Side-chain replacements in a minibinder against bacterial peptide deformylase

The site addressed on bacterial peptide deformylase posed a problem of mixed chemistry. Nonpolar side chains lay beside exposed loop backbone and among both acidic and basic groups, so a binder had to cover greasy surface without stranding polar atoms away from water. A 64-residue minibinder was modified in steps, each made on the best design so far, the incumbent. All structures were models, and computation, not measurement, decided whether binding was strengthened, weakened or maintained.

Target sequence: MKFEIRISMQRRELVIRNVMLKIIKYPDDFLRKKSEEVKDFKDPQIAKLVSDMLKTMEAEKGIGLAAPQVNSSLRICVVRVDNTAHILINPKIKSFSRKKEVFEEGCLSFPGKFFPVERPVKVKIKAKDLDGRKIKIKAEGLLARVLQHEIDHLDGVLIIDRIVK

Starting binder sequence: MSLRERLRAYIRDLTHGTGAMVRQELRELLRRTAGDSEEEFREALRRFFAQFPMLADDLEDIER

The two are predicted to dock like this:
Amino acid sequence: MKFEIRISMQRRELVIRNVMLKIIKYPDDFLRKKSEEVKDFKDPQIAKLVSDMLKTMEAEKGIGLAAPQVNSSLRICVVRVDNTAHILINPKIKSFSRKKEVFEEGCLSFPGKFFPVERPVKVKIKAKDLDGRKIKIKAEGLLARVLQHEIDHLDGVLIIDRIVK
Amino acid sequence: MSLRERLRAYIRDLTHGTGAMVRQELRELLRRTAGDSEEEFREALRRFFAQFPMLADDLEDIER
């Protein structure tokens, strides 16, 4: 009789389902630190962090998450909009549209809070993927807004810094 | 409660993370479907939530 096998499988399943990173909440000063660029893309900790961030973002019903929010100083963010996951390593915004729009923004680091934030409606972004390959994103609408929000985190910029008064 | 009323309550209570950015999109959905039948509105709602699989349980709760 294989009681241990059954229990072990159930415990492994529960452990997998509960692998979530802790979200750093405002006013923790860690959120203000500028992130450091990833240099070694072959470090398995990079892929592990990205995987854990994606799971954490989905479990918290977010559409974006930046590494500083999960206690990492690396320049990594993830975004899921329009059923597409975007993994951005060392992202840099190359251009902004002149046209701007105000939307309510929330953030996992500000639970229960919403602020009116003005942002350019379109952006062009360069980044690296998990394999260190160059990617370019021309974004507009919600995707553009979420990408700008997450990249701000990498520079220690929070939505309270951009409130429209 | 009607489906529209359930969605309005969901929008008021949508408080978590960057997912809260969909509040504005959902308000816009309510506005542009105001003249639609319940079935047309339900289909539009399902199409919207298909873009956000992490919110699939929320859609089930709204529709229940």

Step 1, H16K, replaced a binder loop histidine that rested against target Lys61. The change was predicted to be neutral, and the starting design remained the incumbent. The variant could not be placed reliably, leaving the lysine's contacts unknown.

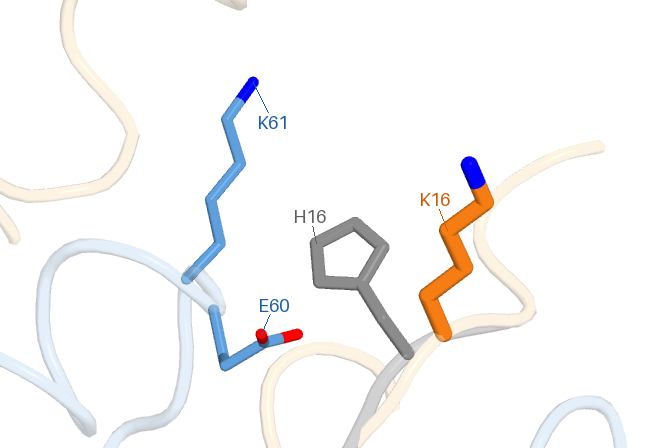
Binder replacement H16K beside target Glu60 and Lys61, with the old side chain gray, the new one orange and target residues blue. Dashes in these pictures mark polar contacts in a single prediction; the description keeps to bonds found in a majority of the models.

Step 2, M21L, altered the binder's second helix, where Met21 lay against target Glu105, Val146 and His149. Predicted affinity was lower, and methionine stayed. No dependable model of the complex emerged, but leucine, shorter and branched, may have been unable to follow the path of the flexible methionine.

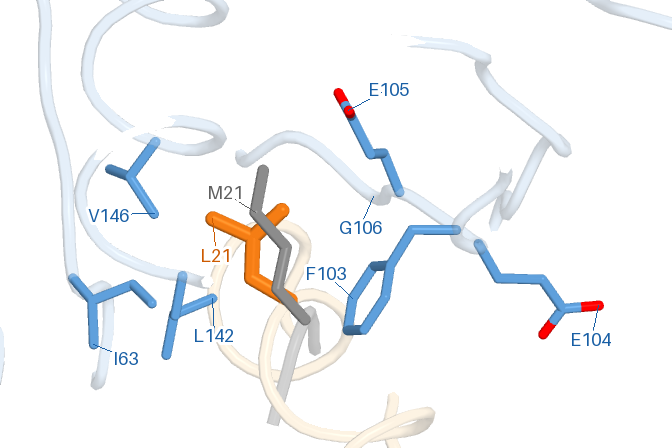
Binder replacement M21L with target Ile63, Glu105, Leu142 and Val146.

Step 3, M54D, exchanged a binder loop methionine that touched target Lys61, Ile63 and Arg80. It was computed to be unfavorable and was dropped. The binding geometry was uncertain, but lost nonpolar contact plausibly outweighed any attraction between aspartate and the two basic residues.

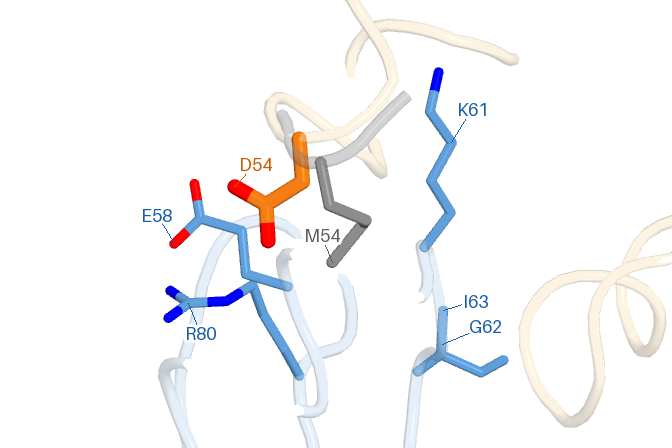
Binder replacement M54D with target Glu58, Lys61, Ile63 and Arg80.

Step 4 was T18L/F52V. Binder Thr18, in the second helix, hydrogen-bonded to the backbone of target Ile63 and Gly64 and touched His149, while binder loop residue Phe52 covered target Ile63 and Leu142. The pair was predicted to be deleterious and was discarded. No trustworthy pose resulted. Leucine lacks a hydroxyl and valine is much smaller than phenylalanine, so either could have been responsible.

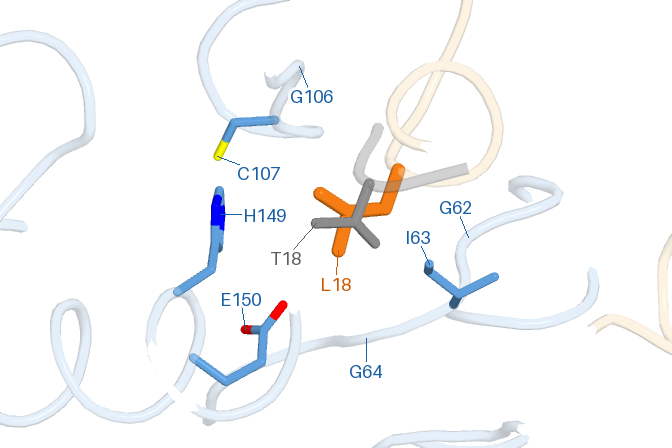
Binder replacement T18L with target Ile63, Gly64, His149 and Glu150.

Step 5, G17H/T18Y, changed the same threonine and the preceding loop glycine, which grazed target Gly106, Cys107 and Leu108. Predicted affinity fell, and the incumbent stood. The new contacts could not be established, although two rings might have crowded a place where the binder closely approached the target backbone.

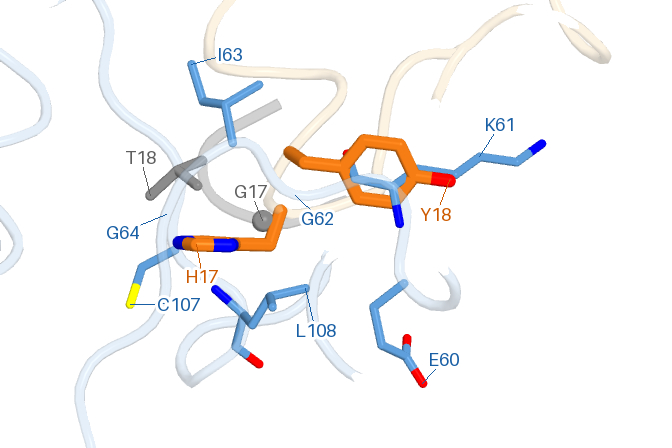
Binder variant G17H/T18Y laid onto the earlier design's pose, with target Ile63, Gly64, Cys107 and Leu108.

Step 6, M21Y, returned to the binder methionine beside target Glu105, Val146 and His149. Tyrosine was computed to be unfavorable and was not kept. Its placement was unresolved, but together with the leucine result it suggested that shape mattered here as well as nonpolar surface.

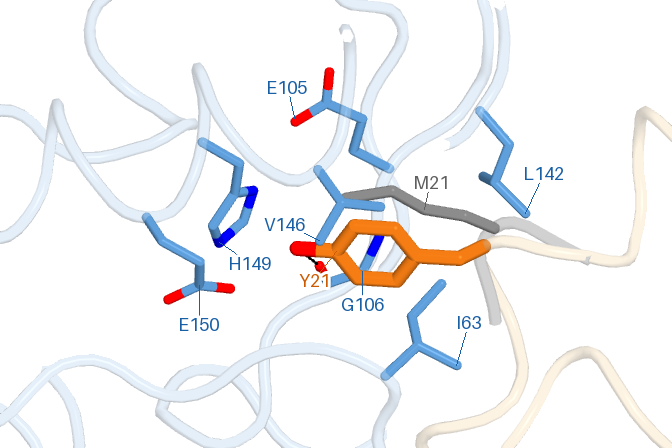
Binder replacement M21Y with target Glu105, Val146, His149 and Glu150.

Step 7 was R12E/G19A. Binder Arg12, in the first helix, had no persistent target contact, and Gly19, in the second, brushed target Lys61, Gly62 and Ile63. Predicted affinity was higher, and this variant became the incumbent. Binder Glu12 likewise found no partner, Ala19 only skimmed target Lys61 and Ile63, and a backbone hydrogen bond between binder Thr15 and target Gly112 disappeared. The contacts therefore did not explain the gain. Alanine may have steadied the helix, but neither replacement was tested alone.

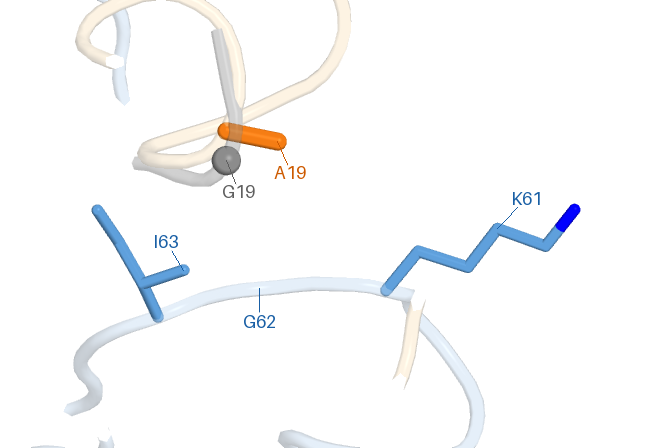
Binder replacement G19A with target Lys61, Gly62 and Ile63.

Step 8 was A20V/Q51N. In the incumbent, Ala20 of the second helix lightly touched target Glu104, Gly106 and Phe114, and binder Gln51, in the third helix, shared a backbone hydrogen bond with target Asn83. The pair was predicted to be strongly beneficial, and both were carried forward. Binder Val20 settled against target Glu104, Glu105, Gly106 and Phe114, while binder Asn51 traded the hydrogen bond for contact with target Asp82. Fuller packing by valine was a plausible cause, though the two contributions were not separated.

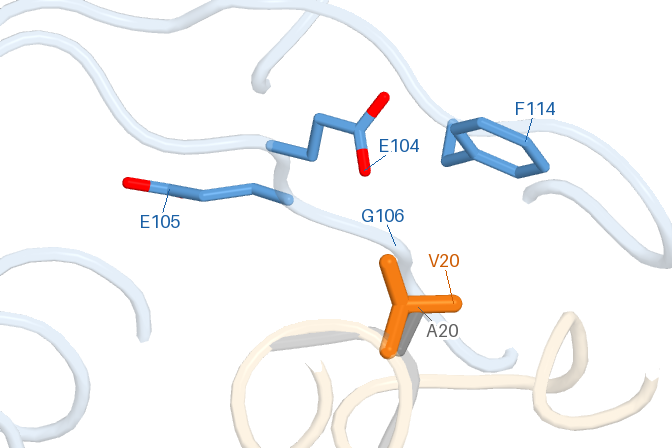
Binder replacement A20V with target Glu104, Glu105, Gly106 and Phe114.

Step 9, N51R, replaced the binder asparagine now lying on target Asp82. Predicted affinity was essentially unchanged, so asparagine remained. Arginine kept that contact, formed a salt bridge with Asp82 and restored the backbone hydrogen bond to target Asn83. The cost of desolvating and ordering a long, charged side chain may have offset these additions.

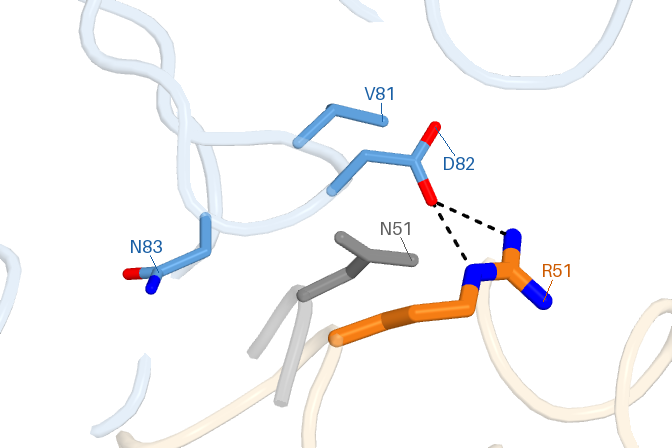
Binder replacement N51R with target Val81, Asp82 and Asn83.

Step 10, V20E, changed the binder valine seated among target Glu104, Glu105, Gly106 and Phe114. It was computed to be highly unfavorable and was rejected. No reliable pose was obtained, but a carboxylate there would probably have been repelled by the two target glutamates and poorly solvated beside the phenyl ring.

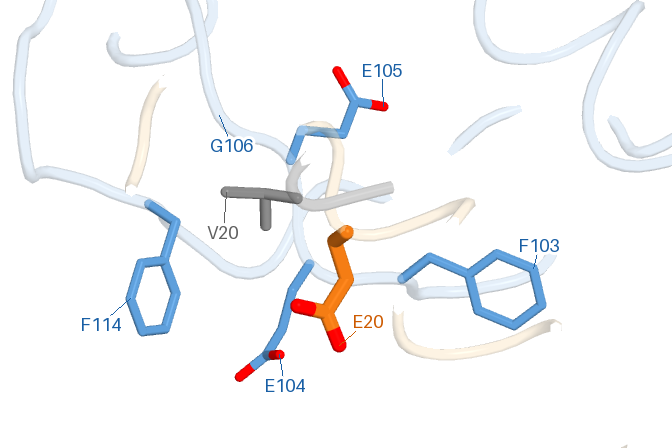
Binder variant V20E laid onto the earlier design's pose, with target Glu104, Glu105, Gly106 and Phe114.

Step 11, H16N, revisited the binder loop histidine, which by then leaned on target Leu108. The replacement was predicted to be beneficial and entered the incumbent. Asn16 hydrogen-bonded to the backbone of target Gly112, the partner that binder Thr15 had lost earlier. A short amide seemingly suited this loop better than histidine, whereas lysine had offered no advantage in the starting design.

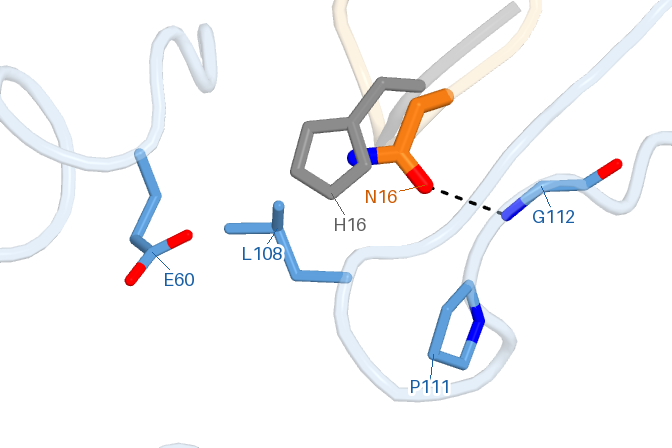
Binder replacement H16N with target Leu108, Pro111 and Gly112.

Step 12, R23I/E25I, altered two residues of the second helix. Binder Arg23 formed a salt bridge with target Glu104 and lay against Phe114, while binder Glu25 touched target Leu142. Predicted affinity was much lower, and neither replacement was retained. The complex could not be modelled with confidence. Loss of the salt bridge was a reasonable suspect, although the change at position 25 could also have contributed.

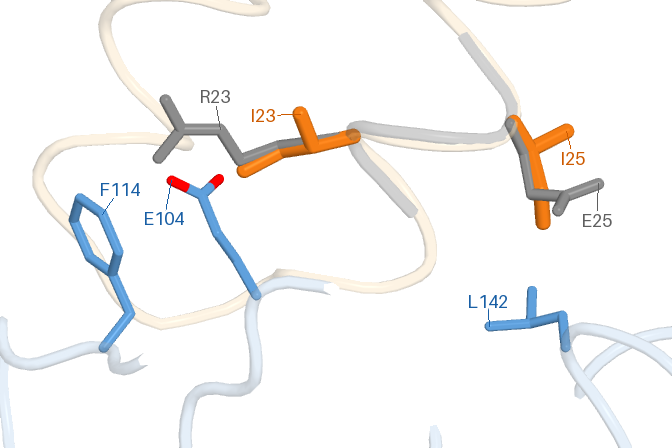
Binder variant R23I/E25I laid onto the earlier design's pose, with target Glu104, Phe114 and Leu142.

Step 13 was M21Q/P53W. Binder Met21 contacted target Glu105, Arg145, Val146 and His149, and binder loop residue Pro53 rested on target Arg80. The combination was predicted to be strongly deleterious and was set aside. Gln21 kept target Glu105 and hydrogen-bonded to the Gly106 backbone but lost the contacts with the target helix. Trp53 reached target Glu58, Arg80 and Asn83, and the backbone of binder Ala50 gained a hydrogen bond to Asn83. Meanwhile, binder Thr18 and Met54 lost their packing against target His149 and Glu58, respectively. The new interactions apparently failed to repay the lost packing, though neither replacement could be blamed alone.

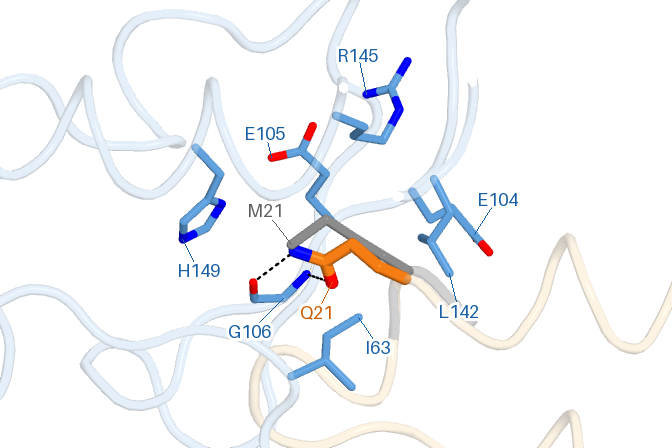
Binder replacement M21Q with target Glu105, Gly106, Arg145 and His149.

Step 14, E28R, reversed a charge on the binder's second helix at a position with no lasting target contact. The computed effect was neutral, and glutamate stayed. Arg28 formed a salt bridge with target Glu101 and touched Phe103. Competition from water at the interface rim may have made that ion pair worth little.

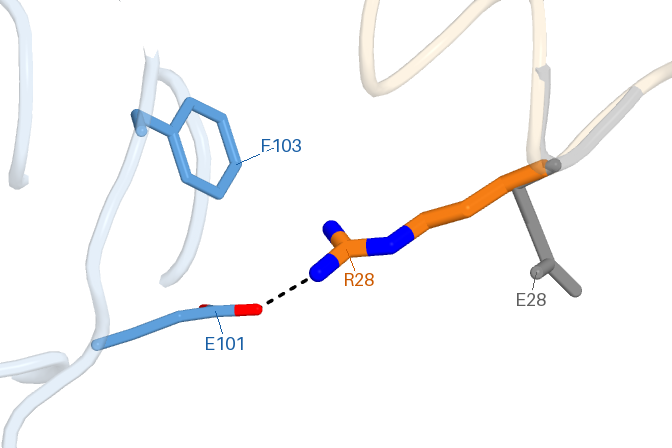
Binder replacement E28R with target Glu101 and Phe103.

Step 15, M21L/D57E, changed the binder methionine lying on target Glu105, Arg145, Val146 and His149, along with binder Asp57, a fourth-helix residue without a regular target partner. Predicted affinity dropped sharply, and the incumbent was kept. The variant's pose was indeterminate. Leucine was the likelier cause, given its result alone in step 2, but an effect of Glu57 could not be excluded.

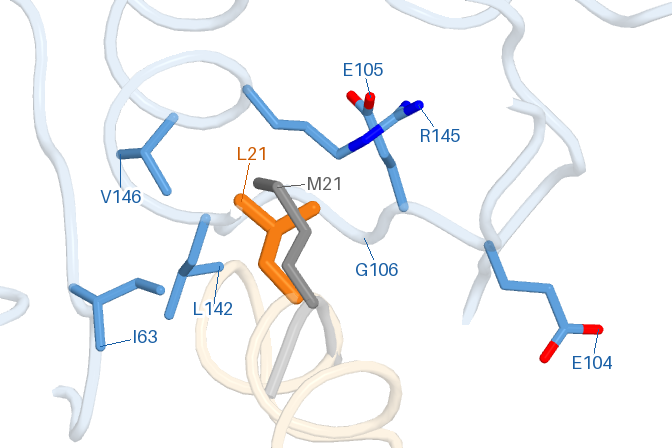
Binder replacement M21L with target Glu105, Leu142, Arg145 and Val146.

Step 16, N51D, put an acid in place of the binder asparagine adjoining target Asp82. It was predicted to be neutral and was not adopted. Aspartate still touched Asp82 despite their like charges. Since arginine had also been tolerated, charge appeared to matter little at this position.

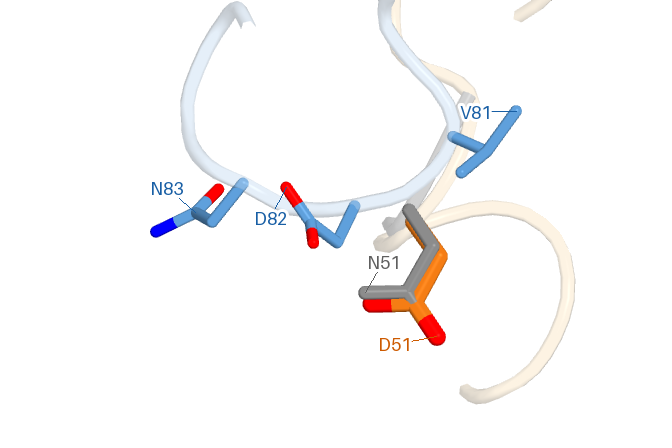
Binder replacement N51D with target Val81, Asp82 and Asn83.

Step 17 was A19D/E25R. Binder Ala19 made glancing contact with target Lys61 and Ile63, and binder Glu25 lay on target Leu142. The pair was computed to be markedly unfavorable and was discarded. No credible pose was available to separate the effects. Aspartate may have fitted poorly near target Ile63, or arginine may have been repelled by basic groups on the target.

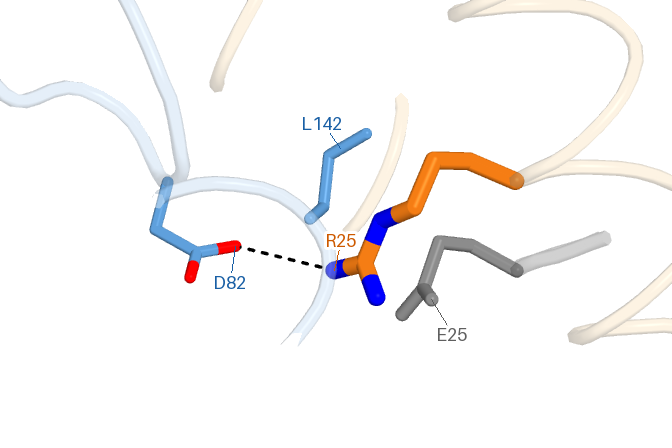
Binder replacement E25R with target Debris-free Asp82 and Leu142.

The best design overall was the incumbent established in step 11, carrying R12E/H16N/G19A/A20V/Q51N. Its predicted affinity was far higher than that of the start, and its interface was modelled with confidence.

Final binder sequence: MSLRERLRAYIEDLTNGTAVMVRQELRELLRRTAGDSEEEFREALRRFFANFPMLADDLEDIER

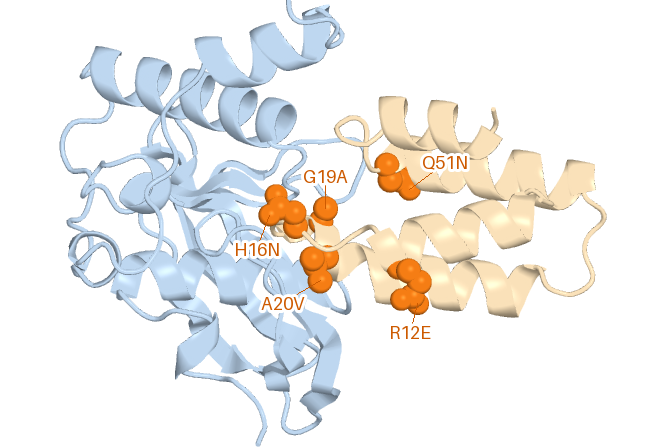
The whole final complex, with the target pale blue, the binder pale orange and side chains that differ from the start as orange spheres.

The predictions favored an interface built on the binder's second helix. This meant a small hydroxyl-bearing residue, Thr18, at the backbone of target Ile63 and Gly64; a compact nonpolar one, Val20, against target Gly106 and Phe114; and flexible Met21 against target Arg145, Val146 and His149. Binder Arg23 and Arg27 paired with target Glu104, although Arg27 was never varied. In the binder's loops, the models favored a short amide at position 16 for the target Gly112 backbone, and retained large nonpolar Phe52 and Met54 around target Ile63.

The predictions disfavored acids at binder positions 20 and 54, and leucine or tyrosine at 21. On the weaker evidence of paired replacements, they also argued against bulk at 17 and 18, aspartate at 19, a smaller residue at 52, glutamine at 21 with tryptophan at 53, and removal of Arg23 or Glu25. Extra salt bridges from positions 28 and 51 brought no computed advantage.